Designing an antibody against the sulfur reduction protein DsrE

The starting design is an antibody Fv set against DsrE from Thermoplasmatales, possibly one domain of that protein. Every structure here, like every gain, loss or unchanged result, is a computational estimate rather than a measurement.

Target: MKVVIQVSEKEKIPMGNIVGTHIAVLKDVETVEVVFLESAIIATTHEDMIKPLLEDKKIIVMACRTSMEMNNIKETDLVKGVSATPMGGFIEIVRRQQEGWYYIHV

Starting design: VH: EVQLVESGGGLVQPGGSLRLSCAASGFNVGLYQMHWVRQAPGKGLEWVGALYGIDKAYYNSNLKSRFTISRDTSKNTVYLQMNSLRAEDTAVYYCARINTDLPGNSLGYWGQGTLVTVSS VL: DIQMTQSPSSLSASVGDRVTITCRASESISHLLSWYQQKPGKAPKLLIYNADYLESGVPSRFSGSGSGTDFTLTISSLQPEDFATYYCKQSADKVWTFGQGTKVEIK

In silico complex, binder last:
Amino acid sequence: MKVVIQVSEKEKIPMGNIVGTHIAVLKDVETVEVVFLESAIIATTHEDMIKPLLEDKKIIVMACRTSMEMNNIKETDLVKGVSATPMGGFIEIVRRQQEGWYYIHV
Amino acid sequence: EVQLVESGGGLVQPGGSLRLSCAASGFNVGLYQMHWVRQAPGKGLEWVGALYGIDKAYYNSNLKSRFTISRDTSKNTVYLQMNSLRAEDTAVYYCARINTDLPGNSLGYWGQGTLVTVSS
Amino acid sequence: DIQMTQSPSSLSASVGDRVTITCRASESISHLLSWYQQKPGKAPKLLIYNADYLESGVPSRFSGSGSGTDFTLTISSLQPEDFATYYCKQSADKVWTFGQGTKVEIK
């Protein structure tokens, strides 16, 4: 089972970490992707805000490319282990659902 | 089962134009970052450009005035339009897709390449 | 554009040798560097991503290190199948660049 988690609000960053790590513990979960968008994009430049996600091998952490542009965030500003989405952040979420991933909005 | 097959290479005179195709299977080209990389005979790899977003593309600074990347999602195909061709554009042209299962934006999938020869 | 400079341009080594290839960026690229192997007549193959992460199926004798401007690819014990040209690539900017390549010849 693979799960994509949308975190769009900065006040939801702590819950994004909790949901991401708790789902990743489940035996039948192969991969968890956490996508930070909009005001939550700040988490992608502050390791202390997302450290539990970065330490889990099942977890992929993504920064919405559109949100990065709107906030003048360069790829080099991202914490190591965080990737910019290949396209836009919502296209990333659609793509994972088209691949059969489960979707959670935090 | 991701597969990329380039075509459309051949011999063209300087100043001419050529359109390369990259037929994709196993994924939807509209949802993935798609790249072109070229290699002149006996030389290194040179990034040509990439198609981001719906209609957003970025190009090697030396090529952006002459080269255009586009796609047709109904044919699941990516194109490289090359204009005002020069002898230095002689190369094997590879189509590549980003690896979305890995951090750091890497090119995990490559086609076999198609040869373009620009010769007077 | 960010320039990537590889060193050396070529080298010869014996089976079992430790081989080190370096790549320098003209400005900081953080960890946004990948390494590719290319054999004659073949498309490149991804070895290392995000500076020091090993791609699946790549032998553990390959390793990457570095951040910022200075990066290293190491082959701890060179094997006959490692005869190839190696390229680094930065993805820190929207315009990507490869290093010029390092040809590894096995004696």
């Amino acid at each position: 089972m693979k799960v994509v988690i949308q975190v769009s609000e900065k006040e939801k960053i702590p819950m994004g970490n909790i949901v991401g790590t708790h789902i990743a513990v489940l035996k039948d979960v192969e991969t968890v992707e956490v996508v930070f968008l909009e005001s939550a994009i700040i988490a992608t430049t502050h390791e202390d805000m997302i450290k539990p996600l970065l330490e889990d091998k099942k977890i992929i952490v993504m920064a919405c490319r559109t949100s990065m542009e709107m906030n003048n965030i360069k790829e080099t500003d991202l914490v190591k282990g965080v990737s910019a989405t290949p396209m836009g952040g919502f296209i990333e979420i659609v793509r994972r659902q088209q691949e059969g991933w489960y979707y959670i909005h935090v | 089962e991701v597969q990329l097959v380039e075509s459309g290479g051949g011999l063209v005179q300087p100043g001419g134009s050529l359109r390369l195709s990259c037929a994709a299977s196993g994924f939807n080209v509209g949802l993935y970052q798609m790249h072109w990389v070229r290699q002149a005979p006996g030389k290194g790899l040179e990034w040509v450009g990439a198609l981001y977003g719906i209609d957003k593309a970025y190009y090697n600074s030396n090529l952006k005035s002459r080269f255009t990347i586009s796609r047709d999602t109904s044919k699941n195909t990516v194109y490289l339009q090359m204009n005002s061709l020069r002898a230095e554009d002689t190369a094997v042209y590879y189509c590549a897709r980003i690896n979305t299962d890995l951090p750091g934006n890497s090119l995990g999938y490559w086609g076999q390449g198609t040869l373009v020869t620009v010769s007077s | 554009d960010i320039q990537m400079t590889q060193s050396p341009s070529s080298l010869s080594a014996s089976v079992g040798d430790r081989v080190t290839i370096t790549c320098r960026a003209s400005e900081s690229i953080s960890h946004l560097l990948s390494w590719y192997q290319q054999k004659p007549g073949k498309a490149p193959k991804l070895l290392i991503y995000n500076a020091d992460y090993l791609e699946s199926g790549v032998p553990s004798r390959f390793s990457g290190s570095g951040s910022g401007t200075d990066f290293t690819l190491t082959i701890s014990s060179l094997q006959p199948e490692d005869f190839a040209t190696y390229y680094c690539k930065q993805s820190a900017d929207k315009v990507w660049t490869f290093g010029q390549g390092t040809k590894v010849e096995i004696k």

Numbering is sequential along each chain. Binder residues are marked heavy or light; unmarked residues belong to the target.

Heavy Leu31, Tyr32 and Thr100 gather around helical Arg95, while heavy Gln33 and Ile98 rest on Pro86 in a loop. Heavy Asp101 forms a salt bridge with Arg96, heavy Lys56 with Glu69, and light Asp52 with Lys80. Light CDR-L1 covers Glu75, Thr76 and Lys80. Each step alters the running best, initially this design, and is compared with it.

1. What do heavy Gly30→Val, light Ser28→Glu and light Leu32→Ala do? The modelled interaction gets much weaker, and they are dropped. The first two positions only graze Met87 and Thr76, but light Leu32 lies against Glu75 and Thr76. Alanine's shorter reach may matter, though no reliable pose emerges to show it.

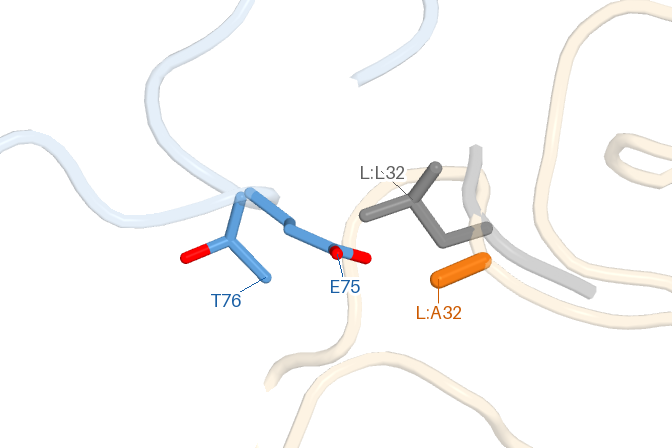
Light Leu32→Ala beside Glu75 and Thr76, with the old side chain gray, the new one orange and target residues blue. Throughout, dashed lines are the polar contacts of just the one model drawn; only those that persist from model to model count as bonds in the text.

2. How do heavy Thr100→Tyr, heavy Pro103→Leu and light Ser28→Ala fare? They bring a large predicted loss and are discarded. In CDR-H3, heavy Thr100 hydrogen-bonds to Arg95 and, through its backbone, to Arg96. A bulky ring might disturb this fit, and removing proline might loosen the loop, but the new pose is too uncertain to tell.

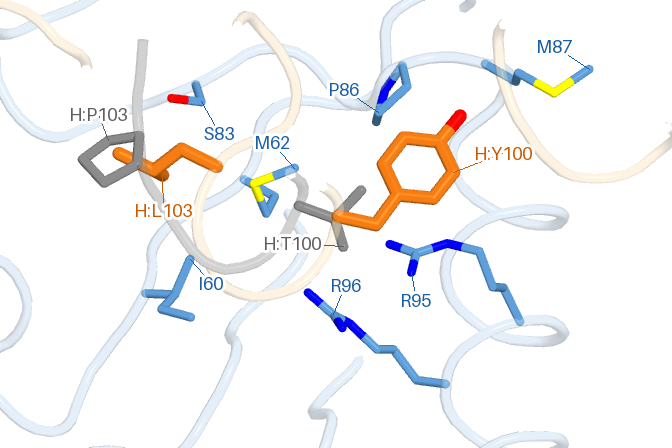
Heavy Thr100→Tyr and Pro103→Leu near Ser83, Pro86, Arg95 and Arg96.

3. What follows from light Ile29→Leu and Ser30→Thr? Predicted binding is about the same, so the running best stays. In CDR-L1, light position 29 still brushes Thr76 and light position 30 still rests on it. Both swaps preserve the side chain's character, which probably explains the tolerance.

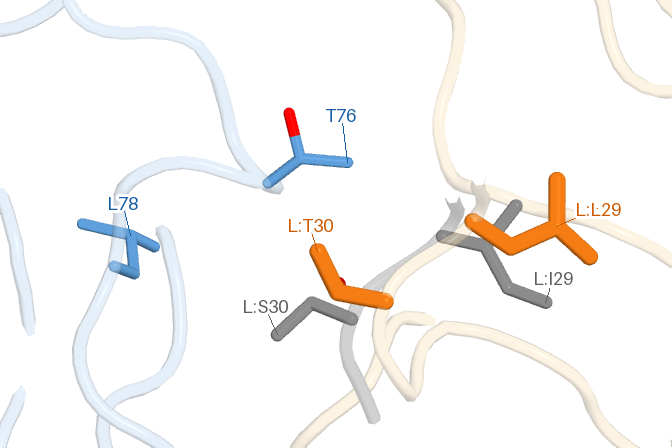
Light Ser30→Thr and Ile29→Leu near Thr76 and Leu78.

4. What about heavy Thr100→Trp, Pro103→Gln and Asn105→Lys? The modelled interface deteriorates sharply, and none is kept. Heavy Asn105 hydrogen-bonds to Glu75, a plausible partner for lysine, yet the variant finds no dependable pose. Three simultaneous changes to CDR-H3 leave the cause open.

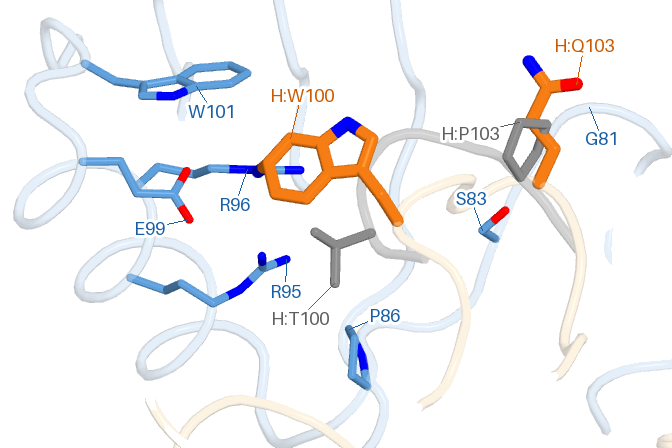
Heavy Thr100→Trp and Pro103→Gln near Ser83, Pro86, Arg95 and Arg96.

5. Where do heavy Gln33→Glu, heavy Asp101→Glu and light Leu32→His lead? They are predicted to impair binding severely and are set aside. Glutamate cannot donate heavy Gln33's hydrogen bond to the Pro86 backbone, a longer acid might misalign with Arg96, and histidine is more polar than leucine. Without a trustworthy pose, these remain possibilities.

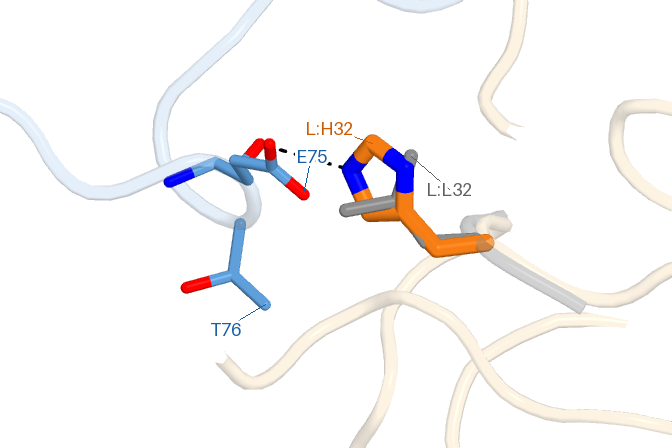
Light Leu32→His beside Glu75 and Thr76.

6. What happens with heavy Asn105→Tyr and light Ser30→Phe? A large predicted loss rules out the pair. Rings replace small polar residues at Glu75 and Thr76. Crowding is conceivable, but the model cannot place the antibody with confidence.

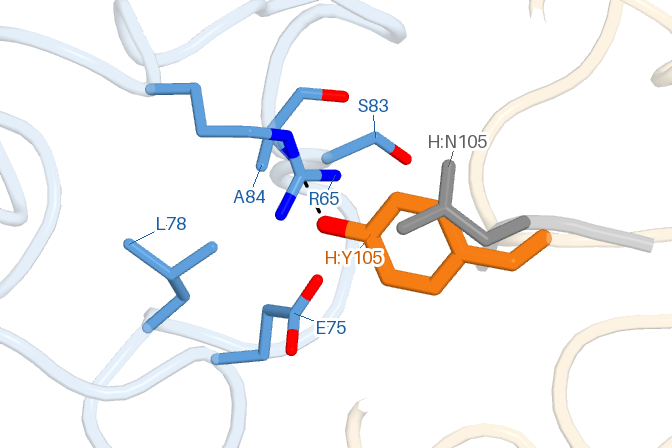
Heavy Asn105→Tyr near Arg65, Glu75 and Ala84.

7. How does the design respond to heavy Leu102→Gln and light Ser91→Asn? The modelled interaction gets much stronger, making this the running best. Heavy position 102 gives up its faint touch on Ser83, and light position 91, in CDR-L3, still only grazes Glu75. Heavy Asn105 gains a hydrogen bond to the Ala84 backbone, while light His31 and Asp52 lose Lys80. The swaps may act indirectly by settling the loops, since their own contacts explain little.

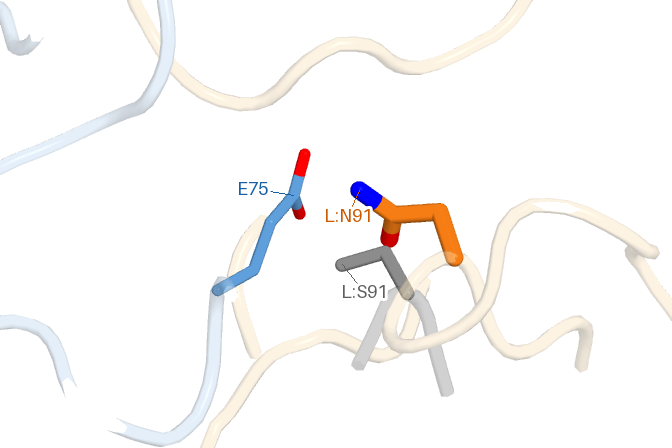
Light Ser91→Asn beside Glu75.

8. What comes of heavy Tyr32→Trp and light Leu32→Ala? The modelled interface deteriorates badly, and both are dropped. Tryptophan in CDR-H1 still leans on Arg95 but loses tyrosine's hydrogen bond to Glu99. Alanine lets go of Glu75 and Thr76. Its appearance in step 1 too suggests that leucine's nonpolar bulk matters, although neither step isolates it.

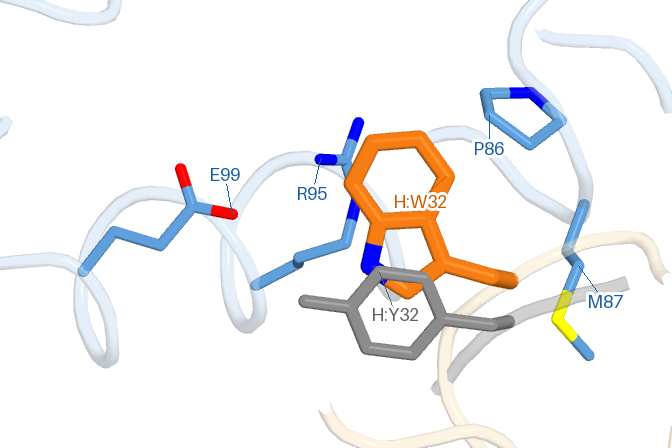
Heavy Tyr32→Trp near Met87, Arg95 and Glu99.

9. How do heavy Tyr32→Asp, Thr100→Asp and Asn105→Phe turn out? Predicted binding falls steeply, so the running best stands. Heavy Asp32 loses the Glu99 bond and hardly reaches Arg95. Heavy Asp100 forms a salt bridge with Arg95 but sits near the like-charged Glu99. Heavy Phe105 spreads over Arg65, Glu75 and Ala84, giving up the backbone hydrogen bond. Repulsion and lost polar bonds may outweigh the additions.

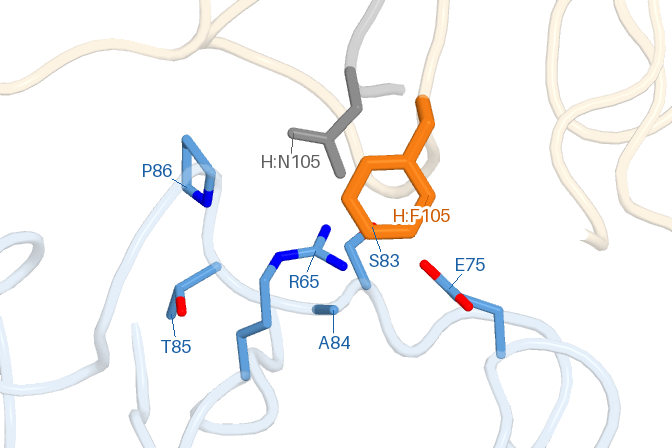
Heavy Asn105→Phe near Arg65, Glu75 and Ala84.

10. What is the effect of heavy Gly30→Tyr and Ile98→Ser? The modelled interaction gets far weaker, and neither is retained. Tyrosine, like glycine, merely skims Met87. Serine nearly loses Pro86, whose nonpolar ring probably suits isoleucine better. The Lys80 contacts return, but heavy Asn105 loses its bond to Ala84.

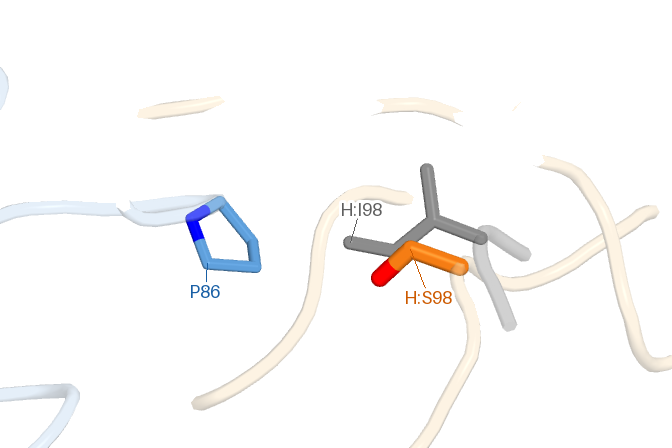
Heavy Ile98→Ser beside Pro86.

11. And heavy Pro103→Met with light Ile29→His? This pair gives a large predicted loss and is discarded. Methionine settles on Ile60 in a strand, and histidine presses on Thr76. Despite these and other new contacts, heavy Asn105 loses Ala84 and light Ser30 loses Thr76, suggesting that the swaps displace their neighbours.

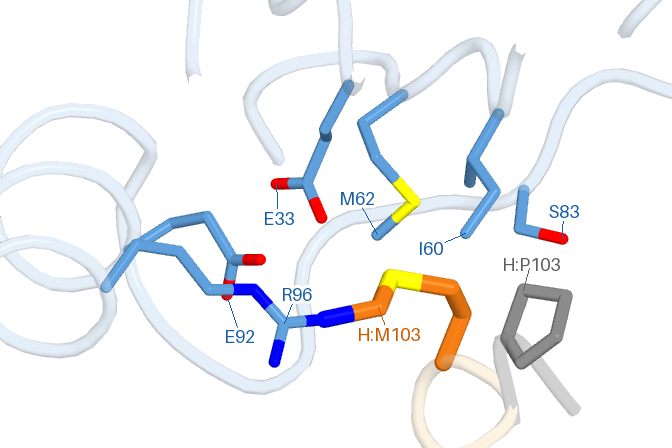
Heavy Pro103→Met near Ile60, Met62 and Ser83.

12. What do heavy Tyr32→Asp, light His31→Ser and light Lys94→Asp produce? The modelled interface improves, and all three enter the running best. Light Ser31 rests on Lys80, where histidine had no lasting contact. Light Asp94 forfeits lysine's salt bridge to Glu69, and heavy Asp32 trades tyrosine's hold on Arg95 and Glu99 for faint contact with Met87 and Arg95. Meanwhile, heavy Asn28 hydrogen-bonds to Gln98 and heavy Asp101 bridges to Arg96, though heavy Arg97 nears the like-charged Arg95. The gain may reflect this overall resettling; heavy Asp32 also featured in step 9's loss.

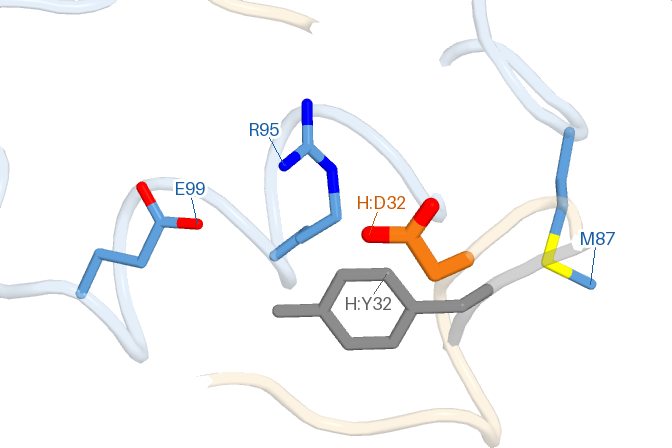
Heavy Tyr32→Asp near Met87, Arg95 and Glu99.

13. What results from heavy Asp32→Tyr with heavy Pro103→Thr? The pair is predicted to impair binding greatly and is dropped. Tyrosine recovers Arg95 and Glu99, but threonine loses proline's seat on Gly81. Heavy Asn28 also loses Gln98, and heavy Leu31 leaves Ile91. Either swap could be responsible.

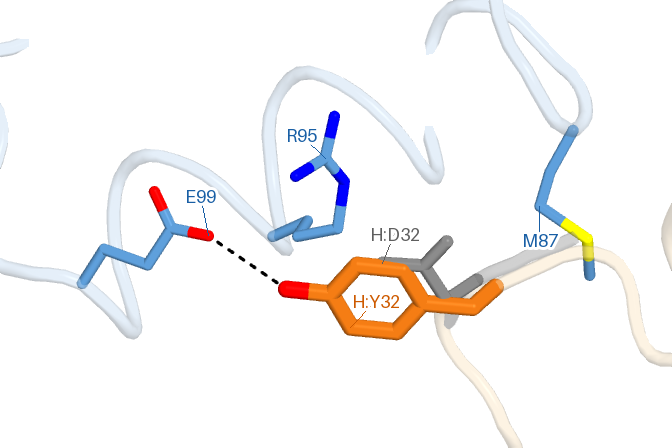
Heavy Asp32→Tyr near Met87, Arg95 and Glu99.

14. How do heavy Gln33→Glu, heavy Tyr52→Glu and light Asn91→Ser perform? The modelled interaction weakens greatly, leaving the running best unchanged. Both glutamates form salt bridges with Arg65, but the hydrogen bond to the Pro86 backbone disappears, and heavy Asn105 switches from Ala84 to Glu75. Backbone bonds may be worth more here than charge pairs. Undoing one of step 7's swaps could also contribute, though light Ser91 still just brushes Glu75.

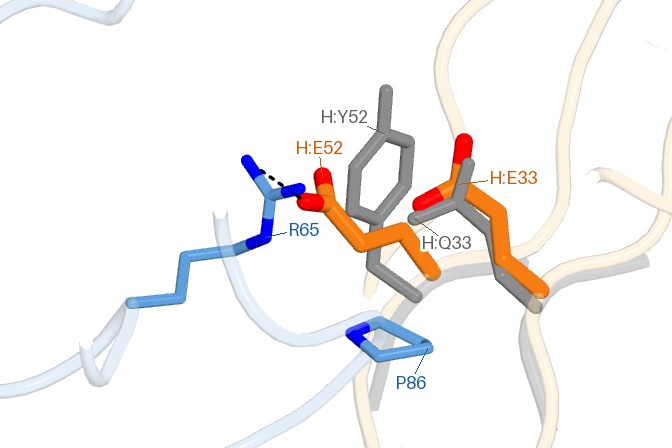
Heavy Tyr52→Glu and Gln33→Glu near Arg65 and Pro86.

15. What changes with heavy Ile54→Pro and light Tyr53→Asn? There is a predicted gain, and both join the running best. Heavy position 54 still only skims Met87, while light position 53, in CDR-L2, stops leaning on Lys80. Proline might stiffen CDR-H2, but the contacts do not account for the result.

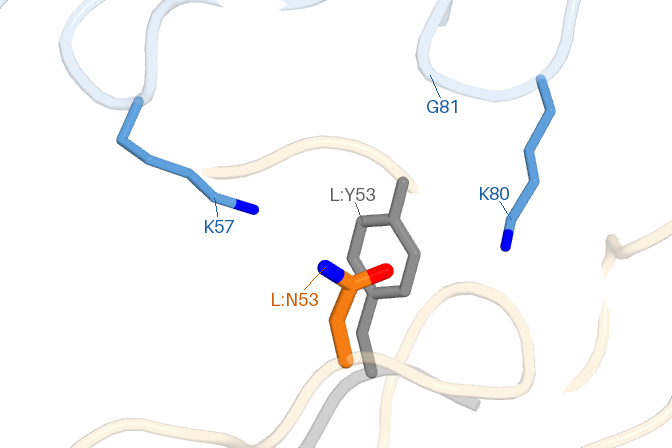
Light Tyr53→Asn near Lys57, Lys80 and Gly81.

16. Where do heavy Gln33→Thr and Pro103→Tyr leave the design? The modelled interface deteriorates, and neither is kept. Threonine stays on Pro86 without bonding to its backbone. Tyrosine leaves Gly81 to cover Ile60, Met62, Ser83 and Pro86, while heavy Asp101 loses its salt bridge to Arg96. Wider packing apparently fails to repay the lost polar contacts.

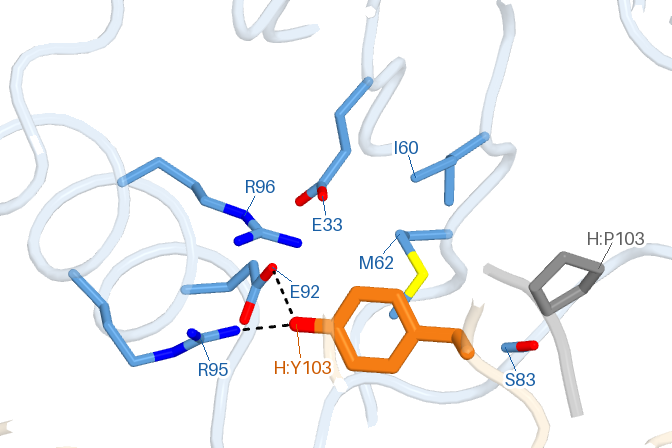
Heavy Pro103→Tyr near Ile60, Met62, Ser83 and Arg96.

The overall best comes from step 15, with predicted binding far stronger than at the start. It carries heavy Tyr32→Asp, Ile54→Pro and Leu102→Gln, plus light His31→Ser, Tyr53→Asn, Ser91→Asn and Lys94→Asp. In its confidently modelled interface, heavy Asp32 forms a salt bridge with Arg95, and light Asp52 again pairs with Lys80.

Final design: VH: EVQLVESGGGLVQPGGSLRLSCAASGFNVGLDQMHWVRQAPGKGLEWVGALYGPDKAYYNSNLKSRFTISRDTSKNTVYLQMNSLRAEDTAVYYCARINTDQPGNSLGYWGQGTLVTVSS VL: DIQMTQSPSSLSASVGDRVTITCRASESISSLLSWYQQKPGKAPKLLIYNADNLESGVPSRFSGSGSGTDFTLTISSLQPEDFATYYCKQNADDVWTFGQGTKVEIK

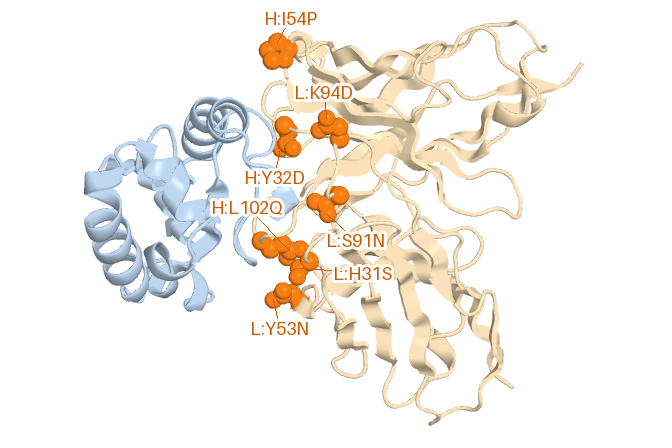
The final complex, with the target pale blue, the binder pale orange and side chains that differ from the start as orange spheres.

What does this target want? Because the swaps came in groups, advice on single positions is inference. At Arg95 and Arg96, the predictions favor compact, hydrogen-bonding heavy Thr100, flanked by acidic heavy Asp32 and Asp101. Along the loop from Gly81 to Pro86, they favor amides that bond to the backbone at heavy positions 33 and 105, with heavy Pro103 and Gly104 fitting close by.

Nonpolar side chains suit heavy Ile98 on Pro86, heavy Leu31 on Ile91 and light Leu32 on Glu75 and Thr76. Small polar residues suit light positions 30 and 31. Heavy Asn28 at Gln98, heavy Tyr52 at Arg65, heavy Lys56 at Glu69 and light Asp52 at Lys80 complete the interface.

The predictions argue against rings at heavy positions 100 and 105, replacing heavy Pro103, and shrinking heavy Ile98 or light Leu32. Above all, they favor keeping the hydrogen bonds to the target's backbone over trading them for extra packing or salt bridges.